A proline sits at the start of a short helix in subunit F of a V-type ATP synthase from Bacillota, its ring offering a small, rigid, greasy surface. The starting nanobody in this design run gathered several side chains around that ring, while its CDR3 loop reached across a neighboring strand to another helix.

Target sequence: MKFFVLSDKPDVYLGMRLAGMDGAVVENRTEALDKIREIVAAKEVGILLITGELMDQCEPELTAIRRDNRLPVMTRISDRSGESATKGLERYVHESLGINL

Starting nanobody: QVQLQESGGGLVQAGGSLRLSCAASGRTSNIKLMGWFRQAPGKEREFVTAIFRRSGTANYADSVKGRFTISRDNAKNTAYLQMNSLKPEDTAVYYCAGLGPPLGSRFGPEIYWGQGTQVTVSS

Co-folded model of the target and the binder:
Amino acid sequence: MKFFVLSDKPDVYLGMRLAGMDGAVVENRTEALDKIREIVAAKEVGILLITGELMDQCEPELTAIRRDNRLPVMTRISDRSGESATKGLERYVHESLGINL
Amino acid sequence: QVQLQESGGGLVQAGGSLRLSCAASGRTSNIKLMGWFRQAPGKEREFVTAIFRRSGTANYADSVKGRFTISRDNAKNTAYLQMNSLKPEDTAVYYCAGLGPPLGSRFGPEIYWGQGTQVTVSS
């Protein structure tokens, strides 16, 4: 199972990269949607983590993409960064989904 | 293919200021984001700030908002961190980070790091 983090928040993105997760940073919804379509077409990512504000900005297009594609599973993550928040998400992914980061 | 060189660290009294620079060399045309992390002894590396090269949009950790300002000079491939109102808690090694061309990653860029510069804030 491959994870990928997508965010417009450099602190969230870089924190997840330091925890070993692959990802991309984007500046706006257009860049985000382009990256999401790329990820969906490649069919190599199982779980796509997207910070909430960016995810909201990608509607309604994102709903359509999810309707047409079973994978990746697109999961909202916090827009807030911080050592505690990053570790909490890393621990959640590891313990709940059985995946080491 | 990207090298980052920090400068400007040192010892300063609480309430003082320092300015860090990070000069990028090599294949710099693909750098999307430049920024700083810091690491105090016995602690994990933490995000400080980053700036998007193209837009100039900057993001800051809550602990430094209002005190630190990041800027960039794209002609010189350099990012600057102005650190004001320094506190003993800011003492750390500051690492410049940059996002360059992907190496083996299909969807994500490679993170390049500088060697670090020590910032020490005495009370």
């Amino acid at each position: 199972m491959k994870f990928f983090v997508l965010s417009d928040k450099p602190d969230v993105y870089l924190g997840m990269r330091l925890a070993g997760m692959d990802g991309a940073v984007v500046e706006n919804r257009t860049e985000a949607l382009d990256k999401i379509r790329e990820i969906v077409a490649a069919k190599e990512v199982g779980i796509l983590l997207i910070t909430g504000e960016l995810m909201d900005q990608c509607e309604p297009e994102l709903t359509a993409i999810r309707r047409d594609n079973r994978l990746p599973v697109m999961t909202r993550i916090s827009d807030r960064s911080g050592e505690s928040a990053t570790k909490g998400l890393e621990r959640y992914v590891h313990e709940s989904l059985g995946i080491n980061l | 293919q990207v090298q980052l060189q920090e400068s400007g660290g040192g010892l300063v009294q609480a309430g003082g200021s320092l300015r860090l620079s990070c000069a990028a060399s090599g294949r710099t045309s693909n750098i999307k984001l430049m920024g700083w992390f810091r690491q105090a002894p016995g602690k994990e590396r933490e995000f400080v700030t980053a700036i998007f090269r193209r837009s100039g949009t900057a993001n800051y950790a809550d602990s430094v908002k209002g005190r630190f300002t990041i800027s960039r000079d794209n002609a010189k491939n350099t990012a600057y961190l102005q650190m004001n109102s320094l506190k003993p808690e800011d003492t750390a090694v500051y690492y410049c980070a940059g996002l360059g061309p992907p190496l083996g990653s299909r969807f994500g860029p490679e993170i390049y790091w500088g060697q670090g510069t020590q910032v020490t804030v005495s009370s």

Residues are numbered sequentially along each chain, with no antibody scheme, which makes the target's proline P10. All the structures and binding effects described here came from computer prediction, not from laboratory experiments. In each round, a script made swaps in the reference, meaning the best nanobody so far, and the variant was compared with it.

## Round 1: F52Y

The binder's F52, in CDR2, lay against target residues P10, V25 and E27. Turning it into tyrosine was predicted to weaken binding, and the starting design remained the reference. The variant could not be placed on the target with confidence. Tyrosine adds only a hydroxyl, so the ring's tip may have had little room for a polar group.

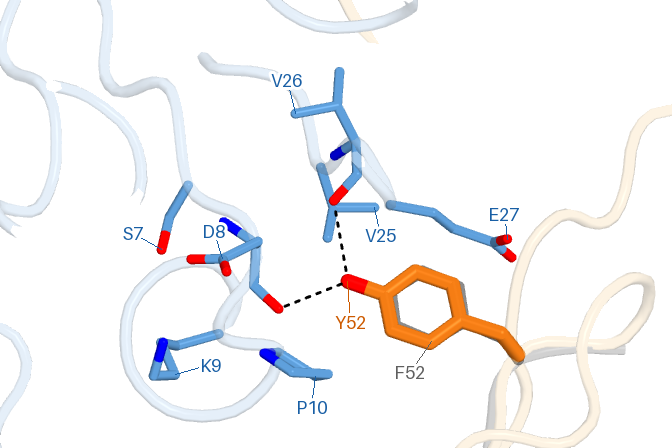
F52Y near target residues P10, V25 and E27, with the old side chain in gray, the new one in orange and the target's residues in blue. Throughout, dashed lines are the polar contacts of just the one model drawn; the text follows the consensus of the predictions, so the two can differ.

## Round 2: F52L/R106G

Leucine replaced the same phenylalanine, and glycine replaced CDR3's R106, which had formed a salt bridge with the target's E44. Together they were expected to reduce affinity, and both were dropped. No reliable complex emerged. Losing the ring, losing the charge or loosening the loop could each have contributed.

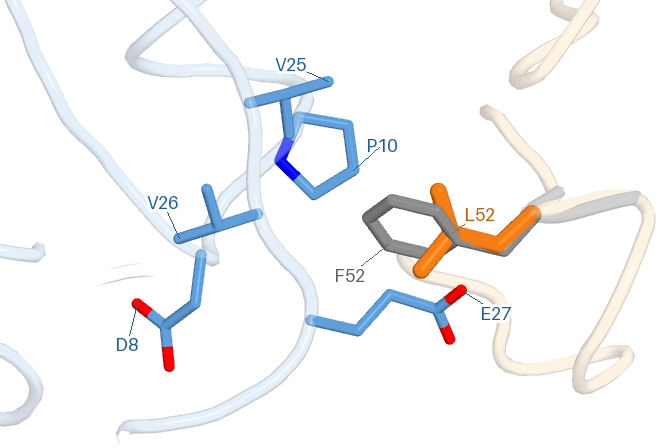
F52L, with the variant laid onto the earlier pose, near target residues P10, V25 and E27.

## Round 3: L99V/F107L

Both swaps trimmed hydrophobic side chains in CDR3. L99 had touched the target's Y13, while F107 had rested on target residues F4, I39 and A42 and made a backbone hydrogen bond to K35. The pair was predicted to strengthen binding greatly and became the reference.

V99 and L107 kept those contacts, L107 added the target's E38, and the binder's P109 now met the target's A24. Smaller side chains may have let the loop settle closer, though the gain cannot be assigned to either swap alone.

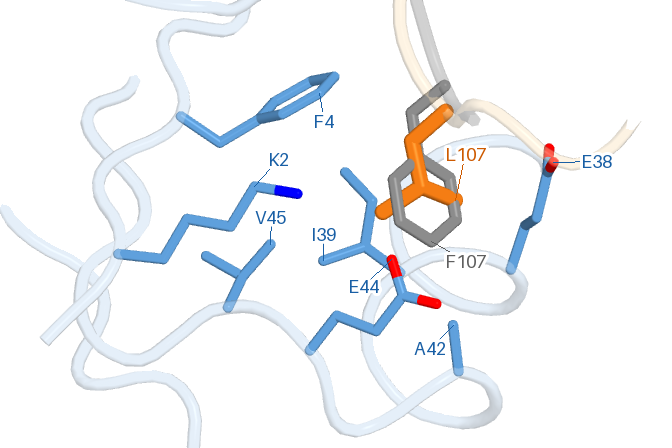
F107L among target residues F4, E38, I39 and A42.

## Round 4: A50M

A50, in CDR2, touched the target's P10 with its lone methyl group. Methionine here was predicted to be very harmful and was discarded. The model found no convincing way to dock the variant. With the proline already within reach of alanine, a long side chain probably had nowhere to go.

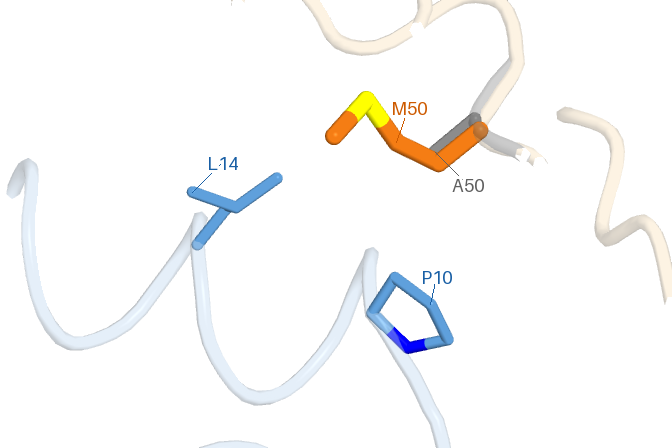
A50M beside target residues P10 and L14.

## Round 5: N59F

Another CDR2 residue, N59, also bordered the target's P10. Replacing it with phenylalanine was expected to enhance affinity, and the swap joined L99V/F107L in the reference. F59 had the same partner, so the likely difference was the quality of the contact. An aromatic face stacks well against a proline ring, whereas a polar amide is a poorer match.

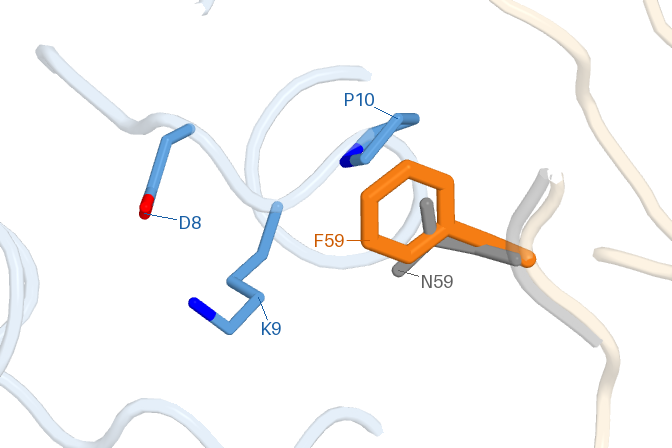
N59F next to target residues D8, K9 and P10.

## Round 6: R106T

By now the binder's R106 only grazed the target's E38. Threonine in its place was predicted to be harmless but no improvement, so arginine stayed. T106 made no lasting contact with the target, suggesting that this position contributed little in this reference.

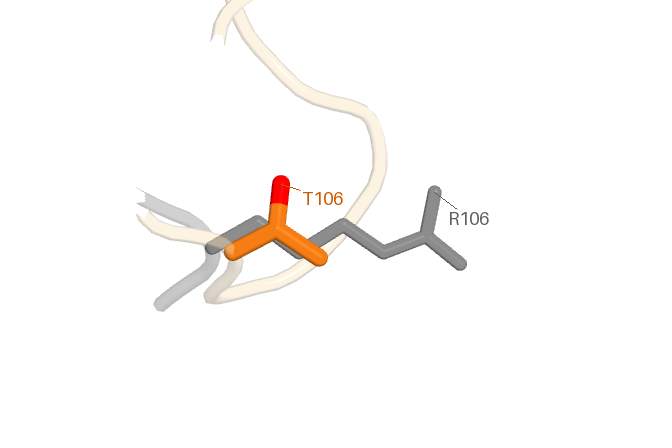
R106T, with no target residue close enough to be drawn.

## Round 7: I111Y

I111, late in CDR3, leaned on the target's R17. A swap to tyrosine was predicted to weaken binding sharply and was rejected. Y111 still touched R17, but the binder's F47 lost the target's L14, while the binder's E44 picked up the target's K87. The larger ring may have nudged the nanobody away from its fit along the helix.

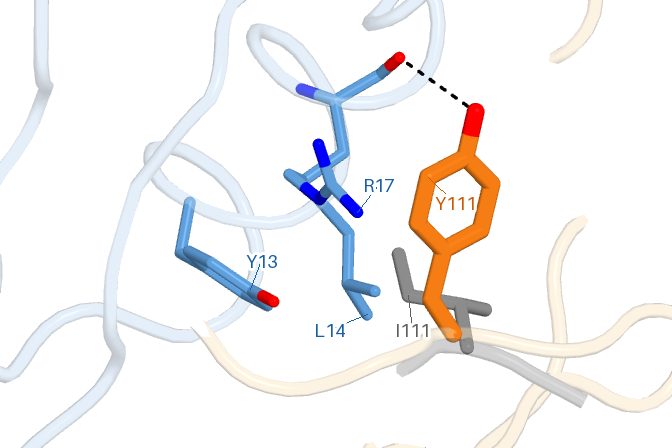
I111Y near target residues Y13, L14 and R17.

## Round 8: L107P

The binder's L107 nestled among target residues F4, E38, I39 and A42, with its backbone bonded to K35. Proline was expected to reduce affinity, and leucine was retained. P107 lost that whole patch and merely brushed the target's D22. Proline has a short reach and restricts the backbone, which could have redirected the loop.

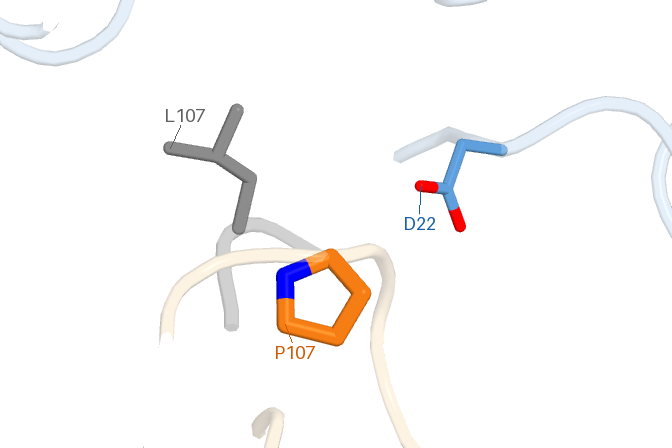
L107P near the target's D22, with the old binder laid onto the new pose.

## Round 9: I111K

Lysine was next in place of I111, the binder residue resting on the target's R17. The swap was predicted to be very harmful, leaving the reference unchanged. The variant's placement was uncertain, but a positive charge beside an arginine is a plausible source of repulsion. Taken with tyrosine, this suggested a preference for a compact nonpolar side chain.

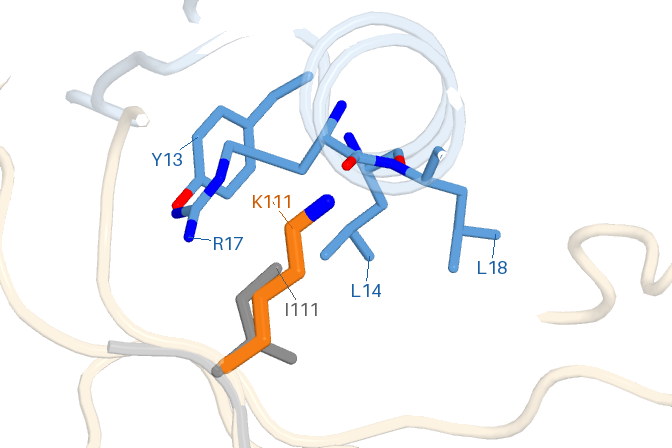
I111K, with the variant laid onto the earlier pose, near target residues L14, R17 and L18.

## Round 10: K32V

In CDR1, K32 lay against the target's V25, hydrogen-bonded to its backbone and formed a salt bridge with the target's E31. With valine there, affinity was expected to fall steeply, so lysine stayed. No trustworthy complex was found. Short and nonpolar, valine could presumably replace neither lysine's reach nor its polar interactions.

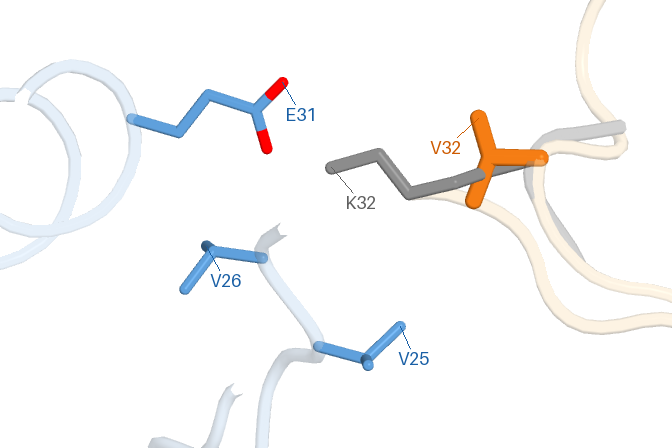
K32V, with the variant laid onto the earlier pose, near target residues V25, V26 and E31.

## Round 11: V99W

The binder's V99, which touched the target's Y13, became tryptophan. This was predicted to weaken binding severely and was not kept. The model could not settle on a binding arrangement. A space that had accommodated leucine and valine was probably too tight for a double ring.

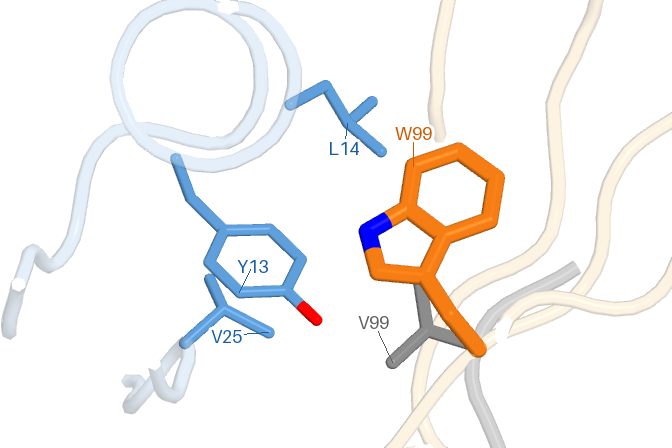
V99W near target residues Y13, L14 and V25.

## Round 12: L107V

Valine shortened the binder's L107, still seated among target residues F4, E38, I39 and A42. The swap was predicted to be harmful, and the reference stood. V107 touched only F4, and the backbone hydrogen bond to the target's K35 disappeared. In this version of the loop, valine seemed too short to hold the patch.

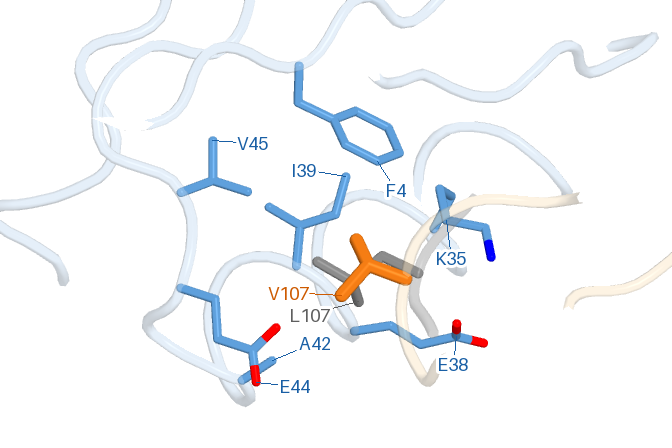
L107V with target residues F4, K35, E38, I39 and A42.

## Round 13: F52L

This time leucine alone replaced the binder's F52, which spanned target residues P10, V25, V26 and E27. A large drop in affinity was expected, so phenylalanine remained. The variant had no dependable position on the target. Since tyrosine had also fared poorly, the site appeared to want a ring both broad and fully nonpolar.

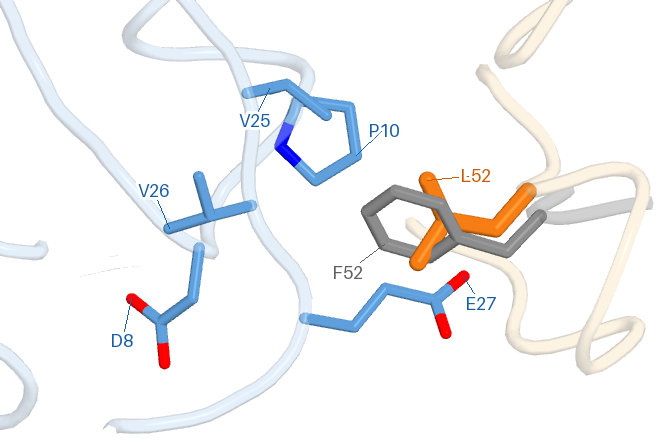
F52L near target residues P10, V25, V26 and E27.

## Round 14: L33T

L33, in CDR1, was another of the side chains touching the target's P10. Threonine was predicted to weaken binding greatly and was set aside. T33 lost the proline and made only glancing contact with the target's V25. Being smaller and more polar, it probably left a hydrophobic surface poorly covered.

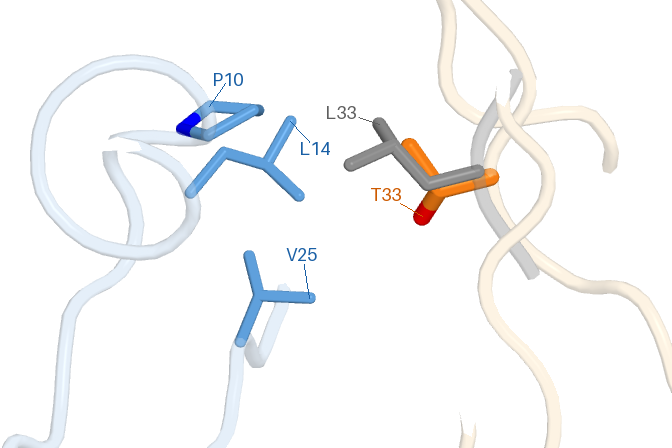
L33T near target residues P10, L14 and V25.

## Round 15: P109D

CDR3's P109 rested on the target's A24 and made a backbone hydrogen bond to the target's R17. Aspartate here was predicted to be very helpful, and this variant took over as the reference.

D109 kept those interactions, paired its backbone with that of the target's G23, and hydrogen-bonded through its side chain to the backbone of the target's V25. Unlike proline, aspartate has a backbone NH to donate and a carboxylate to accept hydrogen bonds, which probably suited this strand edge. Elsewhere, L107 gained the target's E44, and K32 lost its salt bridge to the target's E31, implying that the bridge was dispensable.

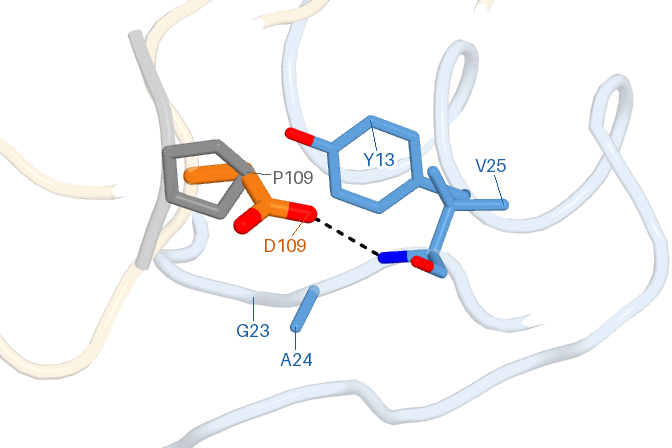
P109D beside target residues Y13, G23, A24 and V25.

## Round 16: L33F

The binder's L33, now touching both P10 and L14 on the target, became phenylalanine. Predicted binding was essentially unchanged, and leucine stayed. F33 additionally reached the target's Y13 and V25, and D109 also engaged Y13, but the binder's R45 lost the target's L18. The gains and the loss may have balanced, with either large hydrophobic residue covering the proline adequately.

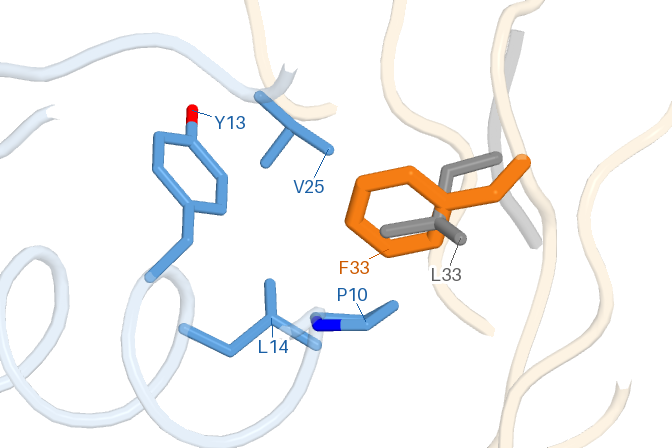
L33F among target residues P10, Y13, L14 and V25.

## Round 17: L107V

Valine was tried again, now with D109 present and L107 touching target residues F4, E38, I39, A42 and E44. It was predicted to be harmless, though no better, so leucine was kept. V107 gave up A42 and E44 but held the others, along with the backbone bond to the target's K35. D109 may have steadied the loop enough to tolerate a shorter side chain.

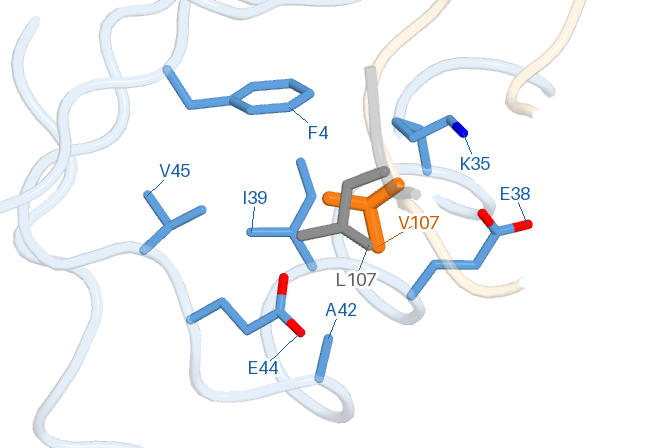
L107V, in the D109 background, with target residues F4, K35, E38 and I39.

## What this target wants

The best design overall came from round 15. It carried N59F/L99V/F107L/P109D and was predicted to bind far more strongly than the start, with a confidently modelled interface.

Final nanobody: QVQLQESGGGLVQAGGSLRLSCAASGRTSNIKLMGWFRQAPGKEREFVTAIFRRSGTAFYADSVKGRFTISRDNAKNTAYLQMNSLKPEDTAVYYCAGVGPPLGSRLGDEIYWGQGTQVTVSS

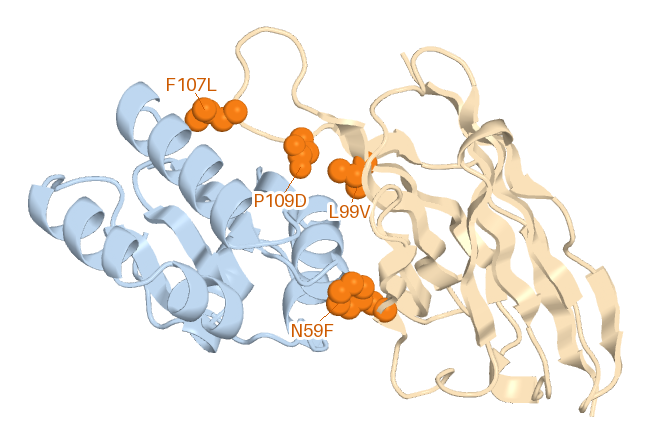
The whole final complex, with the target in pale blue, the binder in pale orange and the side chains that differ from the start as orange spheres.

The predictions favored a fitted hydrophobic collar around the target's P10: phenylalanine at binder positions 52 and 59, leucine or phenylalanine at 33, and little alanine at 50. The binder's framework residues F37, R45, F47 and W113 covered the helix around the target's L14 and L18, though none was varied.

Along the target's G23 to V25 strand, they favored hydrogen bonds to the backbone, supplied by the binder's D109 and K32. Elsewhere in CDR3, they preferred moderate aliphatic side chains: valine at 99 against the target's Y13, isoleucine at 111 against L14 and R17, and leucine at 107 in the patch around F4 and I39. Valine served at 107 only once D109 was present, and position 106 looked permissive when changed alone.

The changes to avoid, by these predictions, were extra bulk at binder positions 50, 99 and 111, a positive charge at 111, tyrosine or leucine at 52, a small polar residue at 33, proline at 107, and a short nonpolar replacement for K32.